Side-chain swaps in a minibinder against DaaA

The target was DaaA, the transcriptional regulator of the F1845 fimbrial adhesin operon in Enterobacteriaceae.

Target sequence: MNSSDLYLSKKHGRTLSPGKMSESQFWLLAEISPVHSEKVLNALRDFLVLGYTRREACERHEVSQGYFSGALGRIQRTHQAVNRLVPFYISEAGIPYTG

Starting binder sequence: PSLDERLEKIAEKYFGGNKEAKDFVLDQLFEFDDSEDVRAEAILTFDGDNLIIRSYYPNSGKLEINSTSVKGMSKSAREDFFADLQEAWDEAQQ

Predicted complex (target, then binder):
């Protein structure tokens, strides 16, 4: 007998995936993000830069997955904000603006 | 709260007494949400004593089918889990 199904679709395109971020990009994002714990920053680096799973990263740095998830959300929001700003810096062939 | 925080609370609410199922649900949902494939789809089905999660990733053509035992989970708990999960997921897509 078939039971009810639940269908989930992904439609957002700026989700941060494991192992896809360079070391340099990570620390720049971390610098401007409201994430201050050294432990959770190292767990985030494991996930975003090195490609560890969430479970592995959290275990390695003694961070709860709930705390990790909150911090990842803050990094993701910072990342999205930066992406929205990009056109203002490169719209004229990458020439920097001065106020 | 973030989607990830809501998913952890939902998994604890419905699977806190079944560590294997709790870990399964979170691992599968986080893997799905972590994917860069914005057209990916997942189907969750209760079939007998099993929760089956089927995830399709059009960009790579990958289809994943995984299951865990949810023996003892009542029909009402199954329905409430899907309702809570659907609500959290839909709100995160806005």
């Amino acid at each position: 007998m078939n039971s009810s199904d639940l269908y989930l679709s992904k439609k957002h395109g700026r989700t941060l995936s494991p192992g896809k971020m360079s070391e340099s990009q990570f620390w720049l994002l971390a610098e401007i993000s409201p994430v201050h714990s050294e432990k959770v920053l190292n767990a985030l680096r494991d996930f975003l830069v090195l490609g560890y799973t969430r479970r592995e990263a959290c275990e390695r740095h003694e961070v709860s997955q709930g705390y990790f998830s909150g911090a990842l959300g803050r990094i993701q929001r910072t990342h999205q904000a930066v992406n929205r700003l990009v056109p203002f810096y490169i719209s004229e062939a990458g020439i920097p603006y001065t106020g | 709260p973030s989607l990830d925080e809501r998913l952890e609370k939902i998994a604890e609410k419905y699977f806190g007494g079944n560590k294997e199922a709790k870990d399964f649900v979170l691992d599968q949902l986080f893997e799905f949400d972590d994917s860069e494939d914005v057209r990916a789809e997942a189907i969750l089905t209760f079939d007998g004593d099993n929760l089956i999660i089927r995830s399709y990733y059009p960009n790579s053509g990958k289809l994943e089918i995984n299951s865990t035992s949810v023996k003892g989970m009542s029909k009402s708990a199954r329905e409430d889990f899907f309702a809570d999960l659907q609500e959290a997921w839909d709100e995160a897509q806005q």

All structures and outcomes described here were computed from models of the binding interface, not measured.

1. The L29Y/I43V variant underperformed the starting design in silico, leaving the start as the parent sequence. Binder L29 had only grazed target L8, while I43, in the binder's first strand, had rested against target D5 and Y7. The shorter valine may have supported that packing less well, but the variant could not be placed reliably on the target, and neither swap could be singled out.

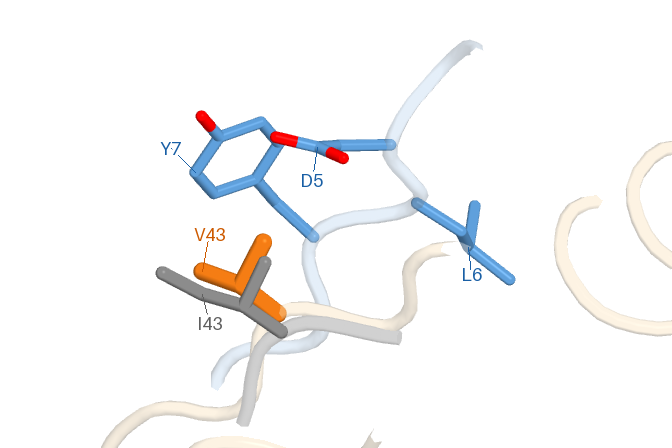
I43V laid onto the earlier pose near target D5, L6 and Y7, with the old side chain gray, the new one orange and target residues blue. Throughout, dashed lines are the polar contacts of just the one model drawn; the discussion ignores those that don't recur across predictions.

2. A42F/T45Y matched the parent sequence in silico and was not kept. In the binder's first strand, F42 preserved the backbone hydrogen bond to target L8 and added packing against it, whereas Y45 still touched target D5 but lost threonine's hydrogen bond. Binder A40 also lost its backbone bond to target K10, so added packing may have offset lost hydrogen bonding.

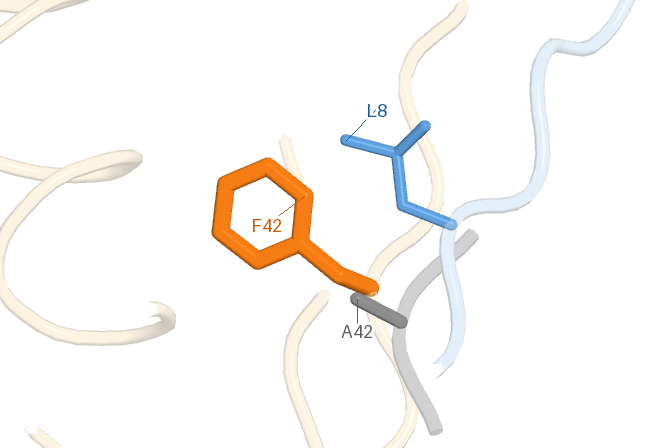
A42F beside target L8.

3. The single swap A40M underperformed in silico and was dropped. Binder A40 had paired backbone to backbone with target K10, and with methionine no dependable model of the complex emerged. Methionine offers the same backbone groups, which suggests that its larger side chain was a poor fit beside the paired strands.

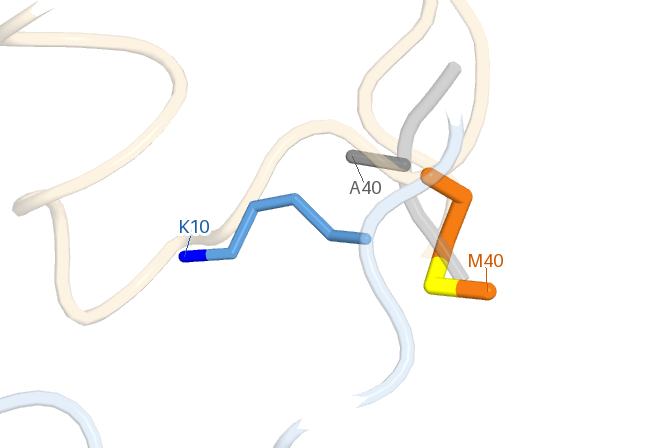
A40M laid onto the earlier pose beside target K10.

4. With E36P/R39G/Q86K, the binder outperformed the parent sequence in silico and replaced it. Binder R39 had scarcely reached target K10, but G39 formed a backbone hydrogen bond with it, perhaps helped by the removal of a positive charge near that lysine. In the binder loop, P36 only brushed target S17, where glutamate had packed, and K86 retained the third helix's contact with target L6. Binder D33 gained a salt bridge to target K10, and binder F46 a backbone bond to target S4. No swap could be credited alone.

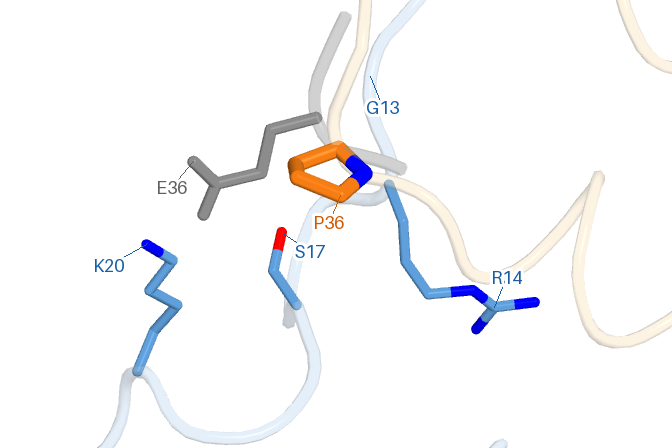
E36P near target G13, R14, S17 and K20.

5. P36E/K86R made no appreciable difference in silico, and the parent sequence stood. The restored binder E36 packed against target S17 and formed a salt bridge with target K20, R86 stayed on target L6, and binder F46 lost its bond to target S4. The tie suggested that proline had not been essential to the previous gain.

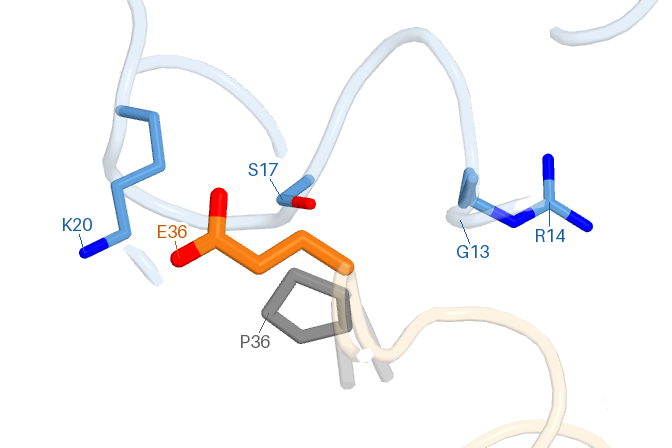
P36E near target S17 and K20.

6. The F32L/F82L variant was level with the parent sequence in silico and was set aside. Binder L32 reproduced phenylalanine's contacts with target L8 and K10, and binder L82 lay against target S4, D5 and L6. A sizeable hydrophobic side chain apparently sufficed at these helix positions, even without an aromatic ring.

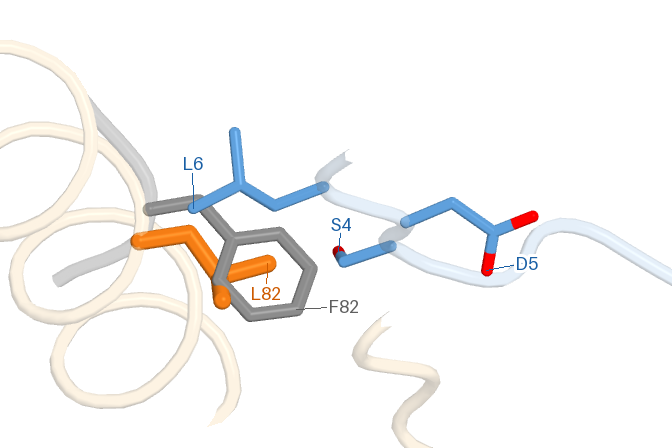
F82L beside target S4, D5 and L6.

7. D4P/D27H performed much like the parent sequence in silico and was not adopted. Binder D4 had formed salt bridges with target R14 and R54, and binder D27 with target R55, yet neither replacement held a persistent contact. The contacts did not explain the tie, although exposed salt bridges often contribute little because water competes for the charges.

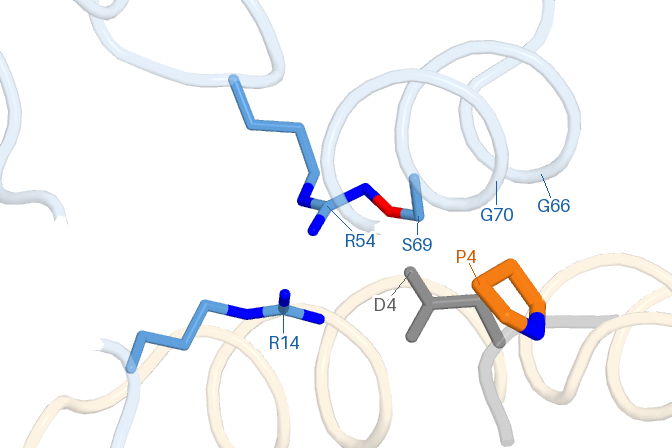
D4P near target R14, R54 and S69.

8. Swapping in D33N/K86R left performance essentially unchanged in silico, so the parent sequence remained. Binder N33 gave up the salt bridges to target K10 and R14 but preserved the backbone hydrogen bond to K10, while R86 again lay on target L6. The charge at binder position 33 therefore seemed dispensable when a similar polar group took its place.

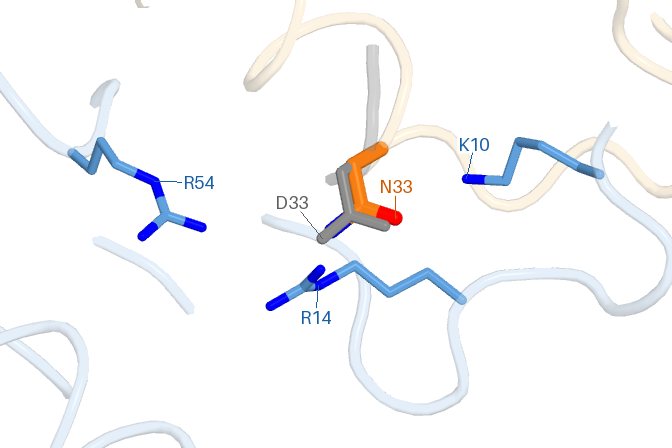
D33N near target K10, R14 and R54.

9. F30I/D33L/F82M underperformed in silico and was discarded. In the parent sequence, F30 had lain against target R54, D33 had engaged target K10 and R14, and F82 had covered target D5 and L6. The variant gave no trustworthy bound arrangement, so the loss could not be traced to a particular swap or contact.

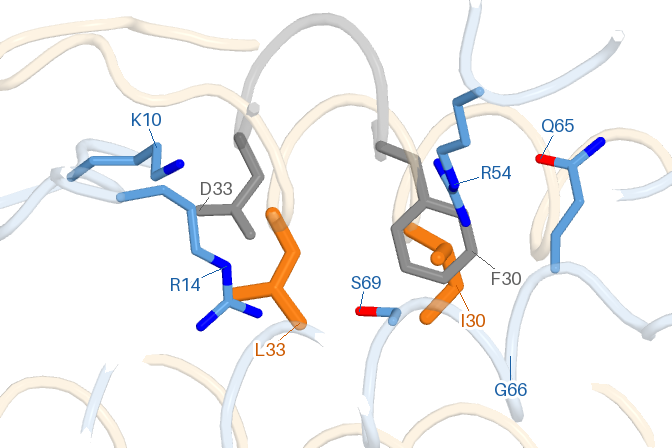
D33L and F30I near target K10, R14, R54 and Q65.

10. The E8L/S55L variant outperformed the parent sequence in silico, and both swaps were carried forward. In the binder's first helix, L8 exchanged glutamate's hydrogen bond to the backbone of target G66 for packing against target Q65. Binder D4 gained a hydrogen bond to target S69, and binder S35 a backbone bond to target R14. Leucine may have seated the helix better, but an indirect effect of binder position 55, which had no lasting target contact before or after, could not be excluded.

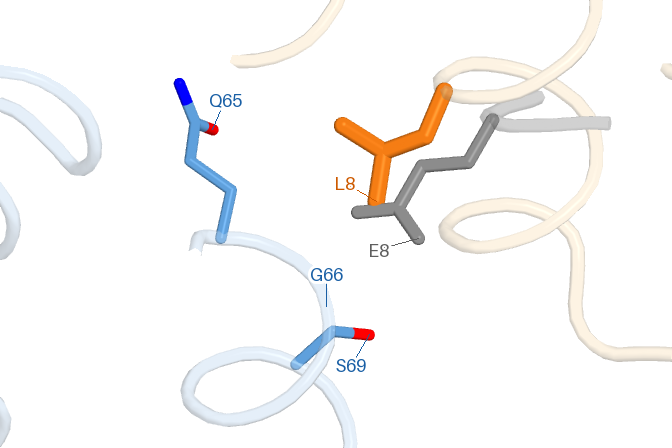
E8L beside target Q65, G66 and S69.

11. On its own, D34G underperformed in silico and was not retained. Binder D34, in the second helix, had formed salt bridges with target R14 and R54 while fitting against target P18 and F47. Glycine lost these interactions and merely skimmed target K10 and T15. The aspartate probably served as an anchor between the arginines, and glycine's flexibility may also have loosened the helix.

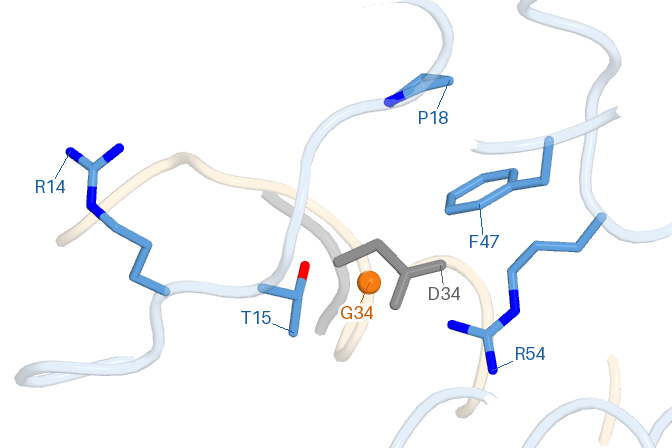
D34G among target R14, P18, F47 and R54.

12. A40W/Q93W underperformed the parent sequence in silico and was rejected. Binder W40 kept the backbone bond to target K10 but lost alanine's packing there. Binder W93 rested on target H12, giving up glutamine's packing and hydrogen bond with target K11. As with A40M, the result fitted a preference for a small residue at position 40, though either tryptophan could have been responsible.

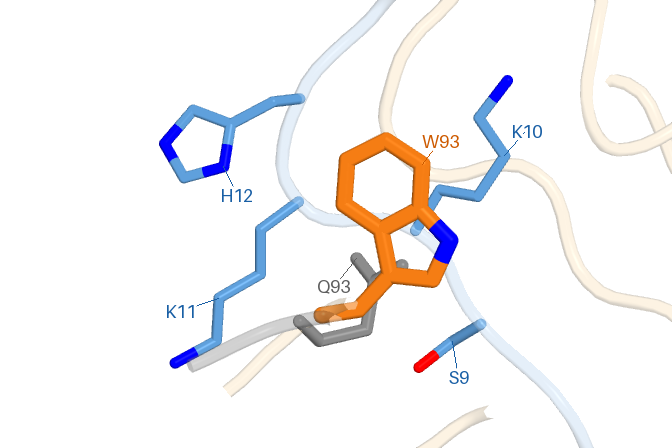
Q93W beside target K11 and H12.

13. In silico, F30Y underperformed, and the parent sequence kept its phenylalanine. Binder Y30 still lay against target R54 and also reached target Q65, while binder D4 lost its hydrogen bond to target S69 and gained a salt bridge to target R14. The added hydroxyl may have disturbed this polar neighborhood, but the contacts offered no clear cause.

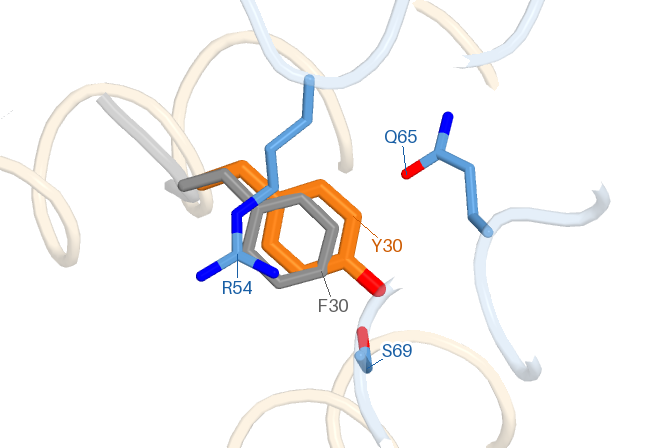
F30Y near target R54, Q65 and S69.

14. V38S outperformed the parent sequence in silico and was carried forward. In the binder loop, S38 maintained valine's contact with target H12 and added a hydrogen bond to the backbone of target G13. Binder D33 also gained a backbone hydrogen bond to target R14. A small hydroxyl-bearing side chain plausibly suited this target loop, whose backbone offered polar partners that valine's side chain could not use.

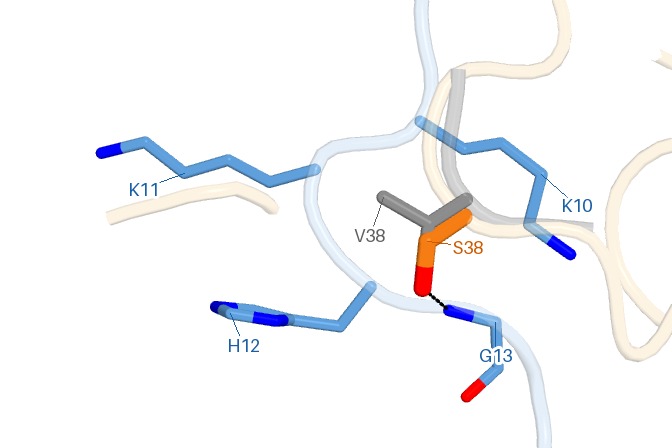
V38S beside target H12 and G13.

15. The F30E variant underperformed by a wide margin in silico and was dropped. Although glutamate might have been expected to pair with target R54, binder E30 made only glancing contact with it and with target Q65. Phenylalanine's broad, nonpolar face apparently suited the arginine at this spot better than an opposite charge did.

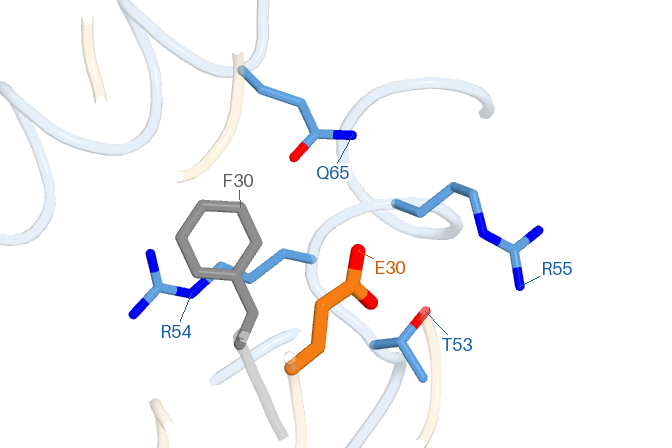
F30E near target R54, R55 and Q65.

16. P36D tied with the parent sequence in silico, so proline stayed. Binder D36 remained against target S17 and added a salt bridge to target K20, but binder S38 lost its hydrogen bond to target G13. As in the variant carrying P36E, reaching that lysine brought no net predicted benefit.

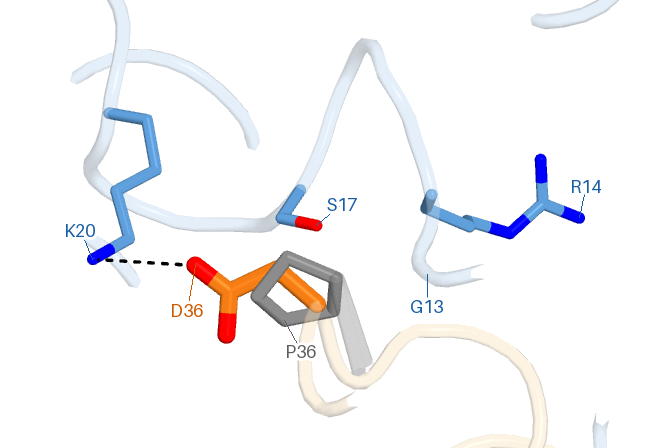
P36D near target G13, S17 and K20.

17. With D4A/L85F/K86Q, the binder greatly underperformed in silico, and the parent sequence was retained. Binder A4 lost the salt bridge to target R54 and the hydrogen bond to target S69. Binder F85 still touched target L6 and L8, and Q86 target L6, but packing disappeared between binder L44 and target L8 and between binder L8 and target Q65. Since an earlier variant had tolerated losing D4, and Q86 was the starting residue, crowding by F85 was a plausible but unisolated cause.

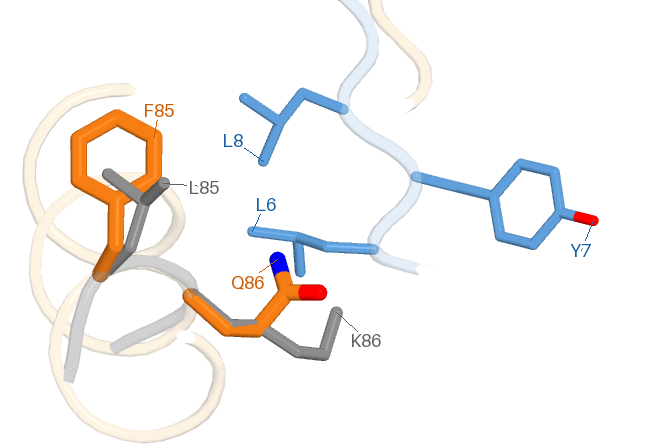
L85F and K86Q near target L6, Y7 and L8, with the old binder laid onto the new pose.

18. G39D/S76Q outperformed the parent sequence in silico and took its place. Binder D39 kept the backbone pairing with target K10 and extended it to target K11, although binder Q93 lost its own bond to K11. Aspartate may have steadied the strand or complemented the nearby lysines, but no salt bridge appeared. Binder position 76 made no regular target contact with either side chain, yet its share of the gain remained unknown.

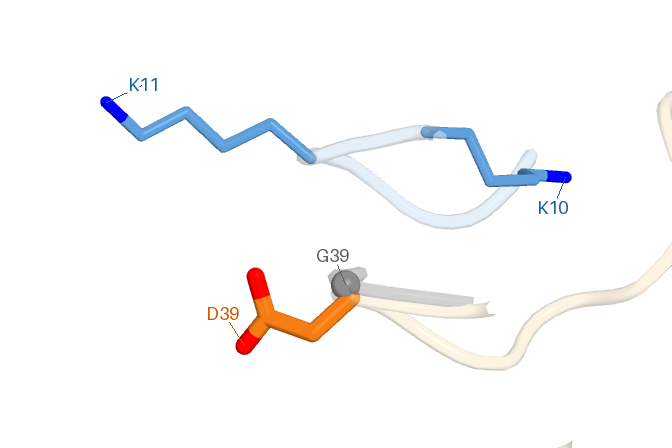
G39D beside target K10 and K11.

19. The D23W/D34Y/F82T variant underperformed heavily in silico and was discarded. Binder W23 lost contact with target R55, and T82 held only target L6, releasing target S4 and D5. Binder Y34 forfeited the salt bridges to target R14 and R54 and the packing against target P18 and F47, while binder D4 came away from target R54 and S69. The result agreed with D34G, though all three swaps may have contributed.

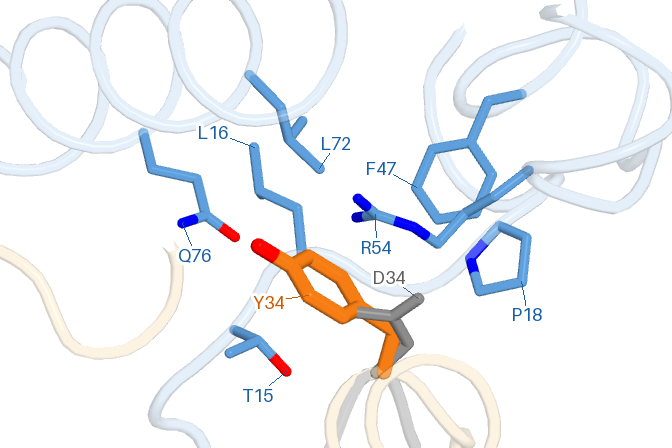
D34Y near target P18, F47, R54 and Q76.

The best design was variant 18, which far outperformed the start in silico and had a confidently predicted interface. It differed from the start by E8L/E36P/V38S/R39D/S55L/S76Q/Q86K.

Final binder sequence: PSLDERLLKIAEKYFGGNKEAKDFVLDQLFEFDDSPDSDAEAILTFDGDNLIIRLYYPNSGKLEINSTSVKGMSKQAREDFFADLKEAWDEAQQ

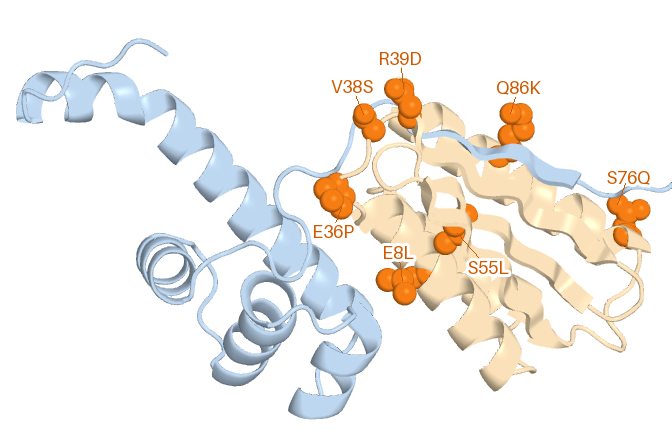
The whole final complex, with the target pale blue, the binder pale orange and side chains that differ from the start as orange spheres.

The predictions favored a binder whose first strand paired with the target backbone from S4 to K11, through binder positions 39, 40, 42, 44 and 46. Small alanine suited position 40, and the best design carried aspartate at 39 and a hydroxyl-bearing serine at 38. Hydrophobic binder residues F32, L44, F82, L85 and W89 covered target L6 and L8, with leucine tolerated at 32 and 82. Around target R54, the clearest preferences were for phenylalanine at binder position 30 and aspartate at 34, the latter also engaging target R14. Leucine at binder position 8, against target Q65, accompanied a further gain.

The predictions argued against bulk at binder position 40, a hydroxyl or negative charge at 30, removal of the aspartate at 34 and, less certainly, a larger residue at 85. Salt bridges from binder positions 4, 27, 33 and 36 could come or go with little net change, so charge pairing was favored only selectively, most clearly where it came with close packing.